# Side-chain chemistry of a nanobody against a bacterial DUF2853 protein

A protein surface crowded with charged and polar groups poses a difficult chemical problem: a binder must displace water from those groups and offer enough in return. The site examined here, on a bacterial DUF2853 domain-containing protein, mixed carboxylates, lysines and amides with scattered nonpolar side chains. The binder was a 126-residue nanobody. All structures and effects on binding came from computation, and none was measured.

Target sequence: MSKFDEKVAAYKANMEKLGIAYDADKLVICTKACGPSIYNKDGETVSGSDQTELDRVKNNYLIKKLGLTESDDLDGIINHAIETMGKSNRNKYRAIFYYICSEKVGKFPA

Starting nanobody: QVQLVESGGGLVQPGGSLRLSCAASGSDFSSSNSGWYRQAPGKQRELVAHIYKRGIPGYADSVKGRFTISRDNAKNTVYLQMNSLKPEDTAVYYCNEWRVSGGGSGYGGGSFYDSWGQGTQVTVSS

In silico complex, binder last:
Amino acid sequence: MSKFDEKVAAYKANMEKLGIAYDADKLVICTKACGPSIYNKDGETVSGSDQTELDRVKNNYLIKKLGLTESDDLDGIINHAIETMGKSNRNKYRAIFYYICSEKVGKFPA
Amino acid sequence: QVQLVESGGGLVQPGGSLRLSCAASGSDFSSSNSGWYRQAPGKQRELVAHIYKRGIPGYADSVKGRFTISRDNAKNTVYLQMNSLKPEDTAVYYCNEWRVSGGGSGYGGGSFYDSWGQGTQVTVSS
């Protein structure tokens, strides 16, 4: 099993623990969209209270990867993902964060 | 608490049209984002269309050009006009309203709410 496959398996298990239904192929897409950051503990998670990290999700994923603009409710989408994963959850994996955002807006990276 | 009631589902022939309505009861509908989702038997619920609180719509690729989402803030209602219906559009359609209220700036500062209707069946049968 590749290192990538191990990460996808771990994220699937975490989504099941959170009680979040998911499409496995779409989760793979979101995991790929994170790039090599998934192999670094700090890079594979998103702090729900760190404005700078959340702004990077907004800019690098919502805007750059998904093509969203200021006419979308970008902050609302980010806050939805924080709440879905739980404000006190210290293991907000970036791939899962991306997935929740993408499902809410119905857009996944090509 | 917000309660959502869908209506307008039914049986229709391929190529036909239906208009779904979702009436919201409760405060602050104009500050909410609205969506229509659908779930076919054995499949996961998927987004069909959404319309943000500022009125910008978005659509799944499978329905672009055939479906139109709109909202009437005076009636607290969101609509889905479905034209050129196909058998693959057969599903239970769910209305969704969501917002983060009270937190005007930054992340994690507001009250979260995400509400779902009970669903309305749409069947497209030749």

Residues were numbered sequentially along each chain, without an antibody numbering scheme. In the starting model, the nanobody's CDR1 and CDR2 met the target's acidic S71–D73 loop. CDR3 lay across the target helix running from D75 to E83, reaching target D55 and K58 on one side and K104 on the other. Each trial edited the running best, initially the starting nanobody, and was judged against it.

## 1. V100E and Y107L

In CDR3, V100 rested against target N79. Y107 lay against target Q51, L54, D55, D75 and I78 and hydrogen-bonded to D55 and K58. Together, the edits were predicted to be severely damaging, and no reliable binding pose emerged. Leucine could not supply the tyrosine's hydrogen bonds, and glutamate added negative charge near an acidic helix, so either might have been responsible.

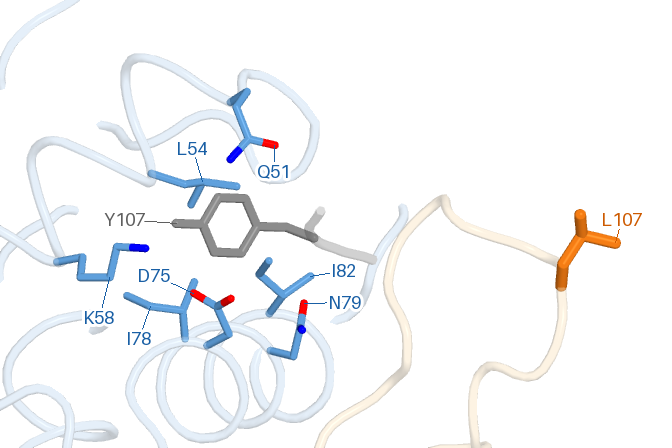
Y107L overlaid on the earlier pose near target Q51, L54, K58, D75 and I78, with the old side chain gray, the new one orange and target residues blue. Here and below, any dashes link polar atoms that lie close in one sampled model; a bond that most other predictions lack is treated as absent in the text.

## 2. V100T

This edit altered only the CDR3 valine that touched target N79. It was predicted to strengthen binding, and the variant became the running best. Threonine kept the contact, and nanobody D114 now also leaned against target H80. A hydroxyl on a side chain of similar shape may have suited these polar surroundings, although no new hydrogen bond appeared.

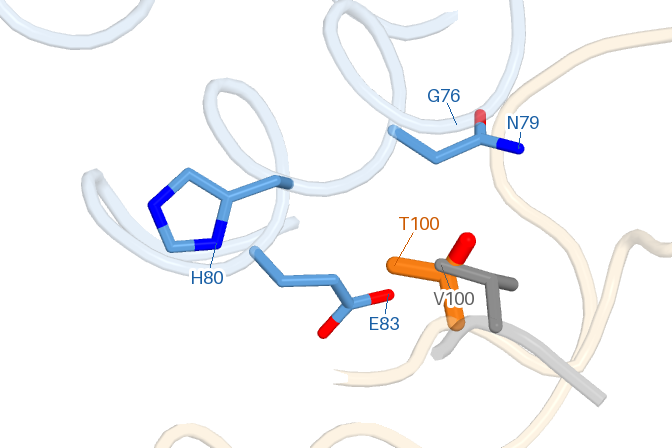
V100T beside target G76, N79, H80 and E83.

## 3. Y52R and Y107I

Y52 in CDR2 hydrogen-bonded to target D72 and lay against D72 and D73, while Y107 bridged target D55 and K58. The pair was predicted to destabilize the complex greatly, leaving its arrangement uncertain. Like leucine, isoleucine lacked the reach and hydroxyl of Y107, but the loss of Y52 could also have contributed.

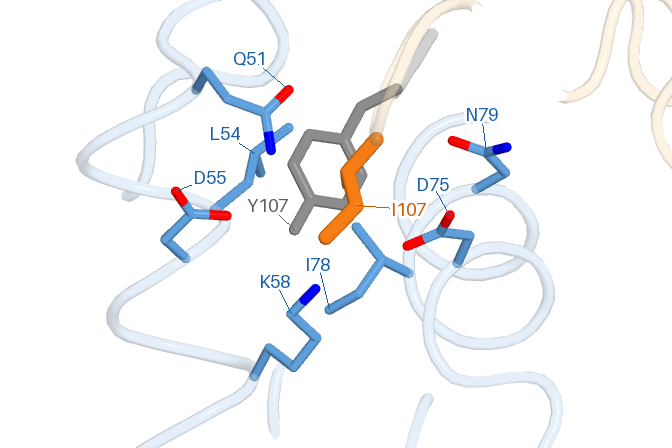
Y107I among target Q51, L54, D55, K58, D75 and I78.

## 4. Y52G and F112Q

Here the tyrosine at target D72 and D73 was replaced along with F112, a CDR3 residue that covered target H80 and E83. The combination was predicted to be very harmful and yielded no dependable model of the complex. Removing aromatic surface at both positions plausibly cost too much contact, though the effects could not be separated.

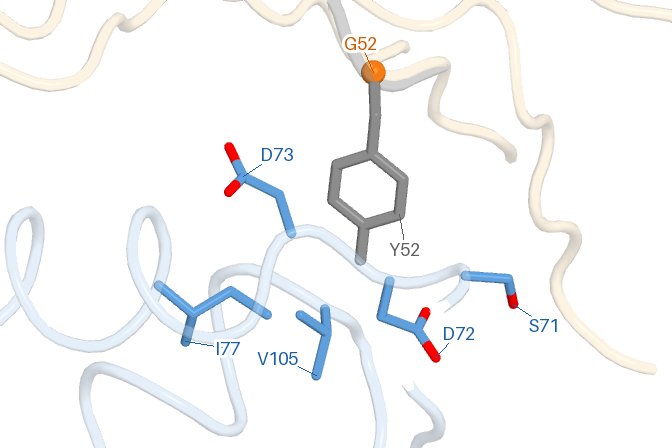
Y52G superimposed on the earlier pose near target S71, D72, D73 and I77.

## 5. G106K

The nanobody's G106, in CDR3, only grazed target D75 and N79. Lysine was predicted to be tolerated, without clear gain, and was not retained. It formed a salt bridge with target D55, touched D75 and hydrogen-bonded through its backbone to N79. However, it also approached the like charge of target K58, and nanobody Y107 lost its hydrogen bond to that residue. Gains and costs appeared to cancel.

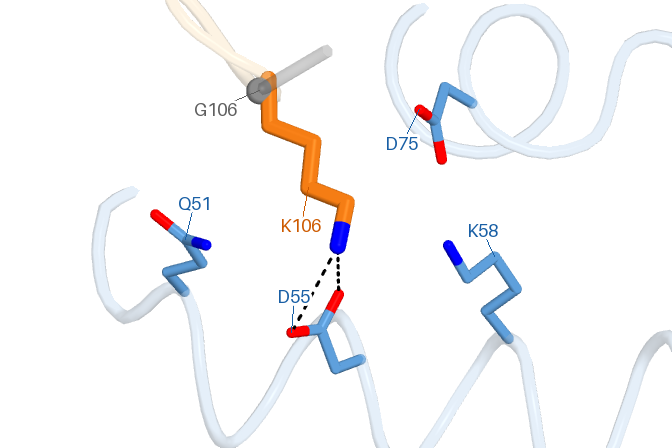
G106K near target Q51, D55, K58 and D75.

## 6. T100H and G110E

In CDR3, T100 contacted target N79, and G110 brushed target E83 and K87. These edits were predicted to weaken binding. Histidine touched both N79 and H80 of the target, but the glutamate found no lasting partner, and nanobody D114 no longer pressed against H80. Histidine's bulk or an unpaired carboxylate near target E83 could have explained the decline.

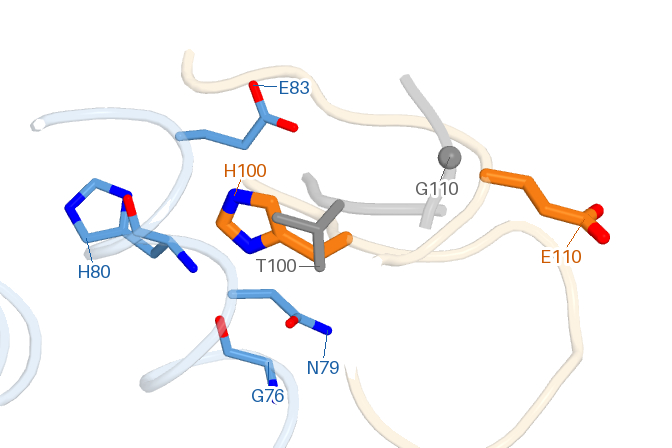
T100H and G110E with target G76, N79, H80 and E83.

## 7. W98F and G110Y

W98 in CDR3 nestled among target G76, I77, H80 and K104, whereas G110 made only marginal contact with target E83 and K87. A large loss of binding strength was predicted, and the nanobody could not be placed with confidence. Phenylalanine may have underfilled the space occupied by the indole, or tyrosine may have crowded a loop position that needed glycine.

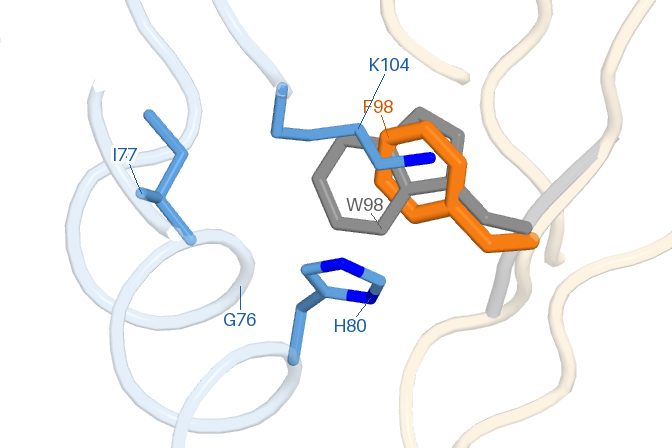
W98F overlaid on the earlier pose among target G76, I77, H80 and K104.

## 8. Y52F and G108K

Y52 hydrogen-bonded to target D72, and the backbone of G108 in CDR3 bonded to target N79 and K87. The variant was predicted to destabilize the complex, and its pose shifted. Phenylalanine lay against target D72, D73, I77 and V105 but could not make the hydrogen bond. Lysine traded the glycine's partners for a backbone bond to target Q51 and a salt bridge with D55. The new contacts apparently failed to repay those surrendered.

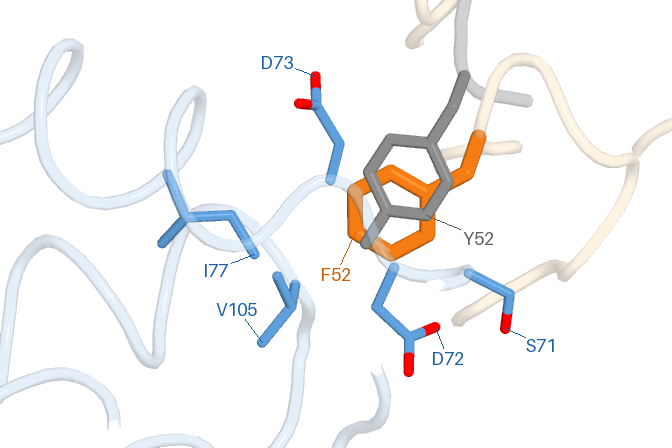
Y52F beside target S71, D72, D73, I77 and V105.

## 9. R54E and G108E

R54 in CDR2 hydrogen-bonded to the backbone of target E70, while G108 engaged target N79 and K87. Introducing both glutamates was predicted to be highly damaging, with no trustworthy pose remaining. The first reversed a charge beside the target's acidic loop, and the second may have disturbed a backbone conformation accessible to glycine. Either offered a plausible cause.

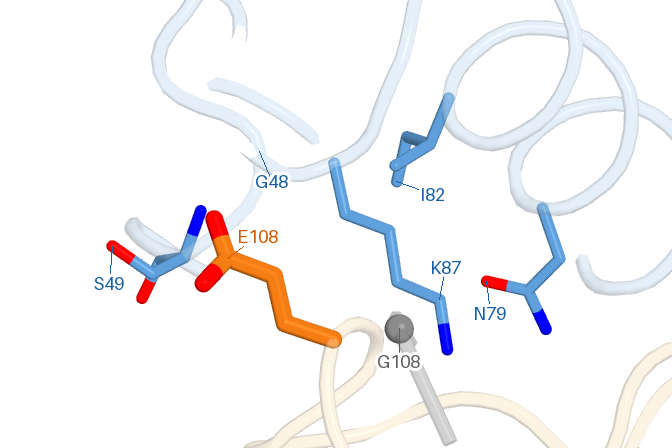
G108E near target N79, I82 and K87.

## 10. N96L and G108S

N96 in CDR3 hydrogen-bonded to target K104, and G108 again provided backbone bonds to target N79 and K87. The edits were predicted to weaken binding sharply, and the binding mode became uncertain. Leucine offered the lysine no hydrogen-bond acceptor, and even a small serine might have distorted the loop.

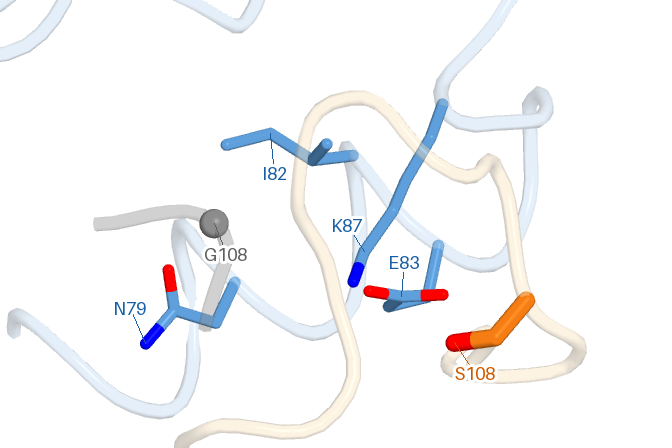
G108S superimposed on the earlier pose near target N79, I82, E83 and K87.

## 11. Y52R and G102P

Y52 sat against target D72 and D73, whereas G102 in CDR3 had no persistent target contact. This pair was predicted to be harmful. Arginine made a salt bridge with target D72 but lost the contact with D73, and proline stayed clear of the target. Nanobody I56, W98 and T100 lost contacts with target S71, H80 and N79, respectively, despite some gains elsewhere. Either edit might have unsettled the fit. Because Y52R still allowed a pose here, the larger loss in trial 3 probably involved Y107I.

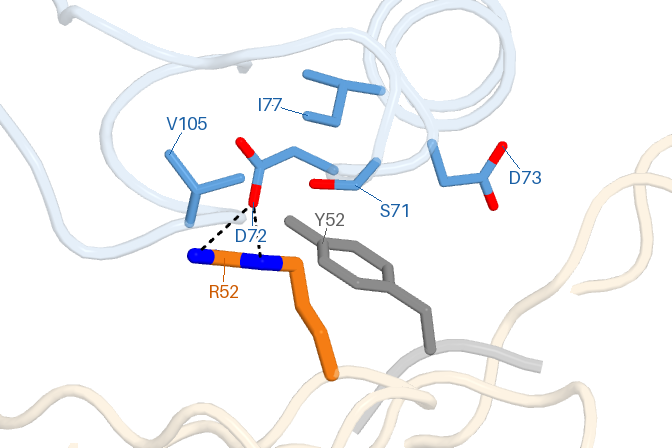
Y52R with target S71, D72, D73, I77 and V105.

## 12. Y52F and W98S

Y52 bonded to target D72, and W98 filled the space among target G76, I77, H80 and K104. Replacing both was predicted to destabilize the complex severely, and no credible pose was obtained. Since Y52F had been compatible with a pose in trial 8, suspicion fell mainly on the loss of the large indole.

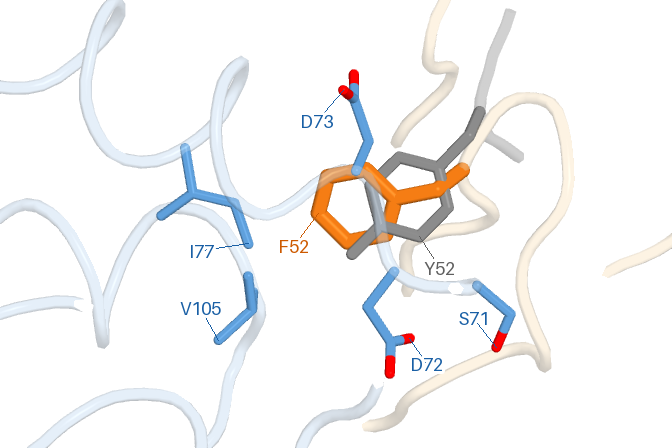
Y52F near target S71, D72, D73 and I77.

## 13. S34T and R54N

S34 in CDR1 had no steady partner on the target, and R54 bonded to the backbone of target E70. The edits were predicted to be advantageous, and both entered the running best. Asparagine bonded instead to the backbone of target S71, while threonine stayed out of contact. Framework residues gained contacts, Y37 with target K104 and Q44 with target A21 and Y22, although nanobody T100 and D114 eased away from target N79 and H80. The shorter amide may have fitted the loop better, or threonine may have acted indirectly.

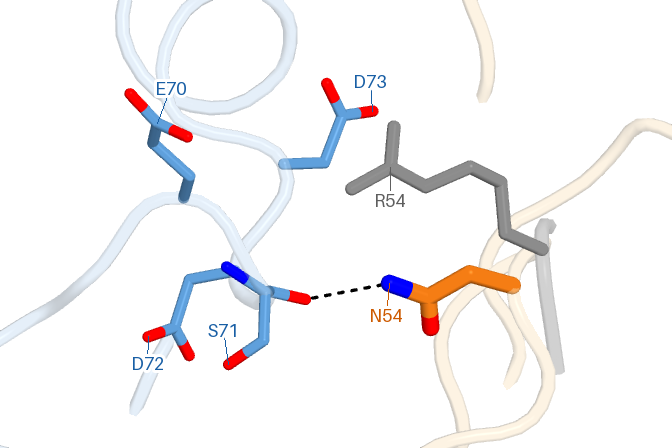
R54N beside target E70, S71, D72 and D73.

## 14. N96F and F112L

N96 hydrogen-bonded to target K104, and F112 now covered target N79, H80 and E83. The variant was predicted to be strongly damaging and had no well-defined pose. As in trials 10 and 4, a polar partner for target K104 and an aromatic ring over target H80 were removed, respectively. Both probably mattered, but neither was tested alone.

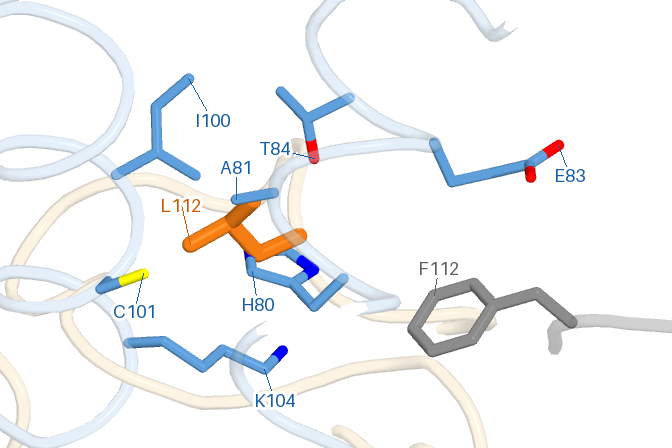
F112L overlaid on the earlier pose near target H80, E83, T84 and K104.

## 15. S30R

S30 in CDR1 made no lasting contact with the target. Arginine was predicted to be harmless but of no clear benefit, so the running best stood. It likewise found no partner, and only minor contacts changed elsewhere. The charge probably lay too far from the target's carboxylates to matter.

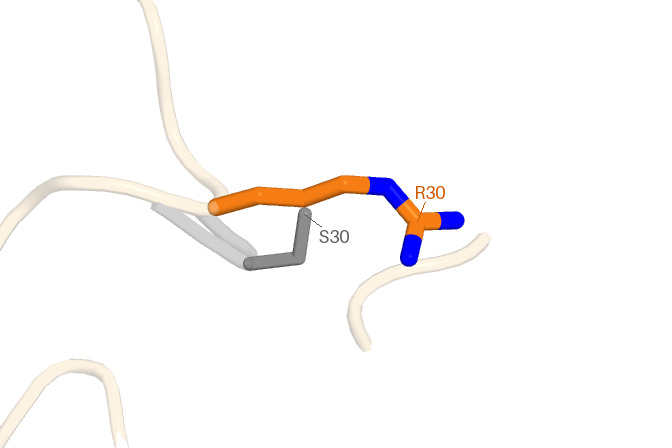
S30R, with no target residue close enough to be drawn.

## 16. S30R and I56K

The edit at the noncontacting S30 was paired with one at I56, a CDR2 residue that rested on target S71. The combination was predicted to stabilize the complex and became the running best. Lysine hydrogen-bonded to target S71, lay along S71 and D72, and formed a salt bridge with D72. Arginine remained unengaged, and some framework contacts were lost. Because S30R alone had made no clear difference, the gain most likely came from I56K, which placed positive charge directly at the acidic loop.

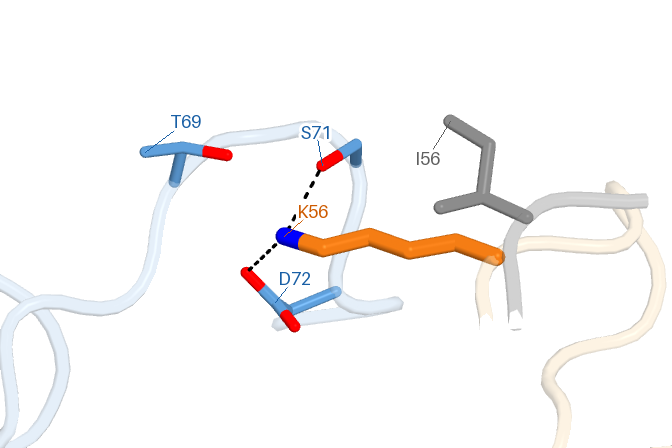
I56K with target T69, S71 and D72.

## 17. G106K

The nanobody's G106 now made a backbone hydrogen bond to target N79. Lysine was predicted to leave binding essentially unchanged and was not adopted. It preserved that bond, touched target D75 and paired with D55, but again sat close to target K58. As in trial 5, repulsion may have offset the salt bridge.

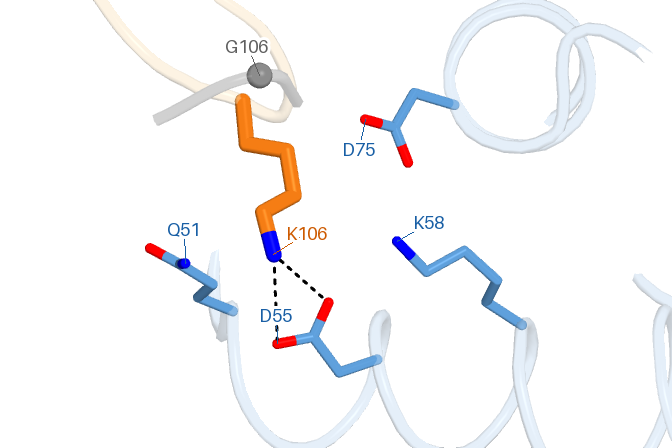
G106K among target Q51, D55, K58 and D75.

## The final design and the preferences of the site

The best design overall came from trial 16. It carried S30R, S34T, R54N, I56K and V100T, and it was predicted to bind far more strongly than the starting nanobody, with a confidently modelled interface.

Final nanobody: QVQLVESGGGLVQPGGSLRLSCAASGSDFRSSNTGWYRQAPGKQRELVAHIYKNGKPGYADSVKGRFTISRDNAKNTVYLQMNSLKPEDTAVYYCNEWRTSGGGSGYGGGSFYDSWGQGTQVTVSS

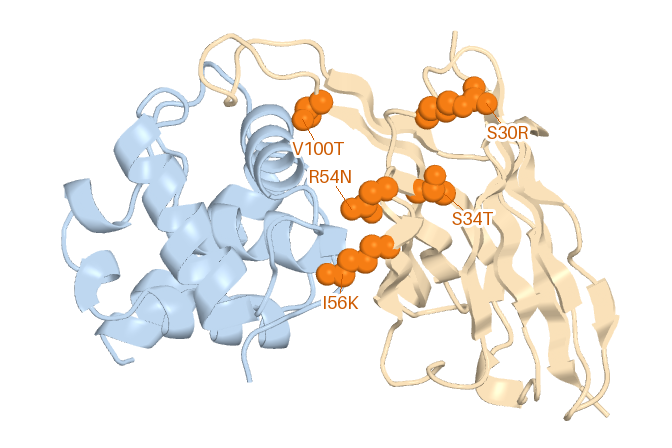
The final complex, with the target pale blue, the nanobody pale orange and side chains that differ from the start shown as orange spheres.

The predictions favored keeping an aromatic core in CDR3: W98 between target G76, I77, H80 and K104, Y107 with its hydroxyl at target D55 and K58, and F112 over target H80 and E83. Around this core, they favored a small polar threonine at nanobody position 100, glycine at 108, and N96 and D114 as polar partners for target K104. Much of this evidence came from paired edits, so individual contributions remained uncertain, and D114 was never varied.

At the target's S71–D73 loop, the predictions favored hydrogen-bond donors and well-placed positive charge. Nanobody Y52 and K56 engaged target D72, N54 bonded to the backbone of target S71, and the unedited N33 and K53 met target D73. Lysines or arginines added out of reach of the target, or beside its K58, brought no predicted benefit. The changes to avoid were those found in the poorer variants: replacing the interface aromatics, adding glutamates near this acidic surface, putting a hydrophobic residue at nanobody position 96, or giving position 108 a side chain.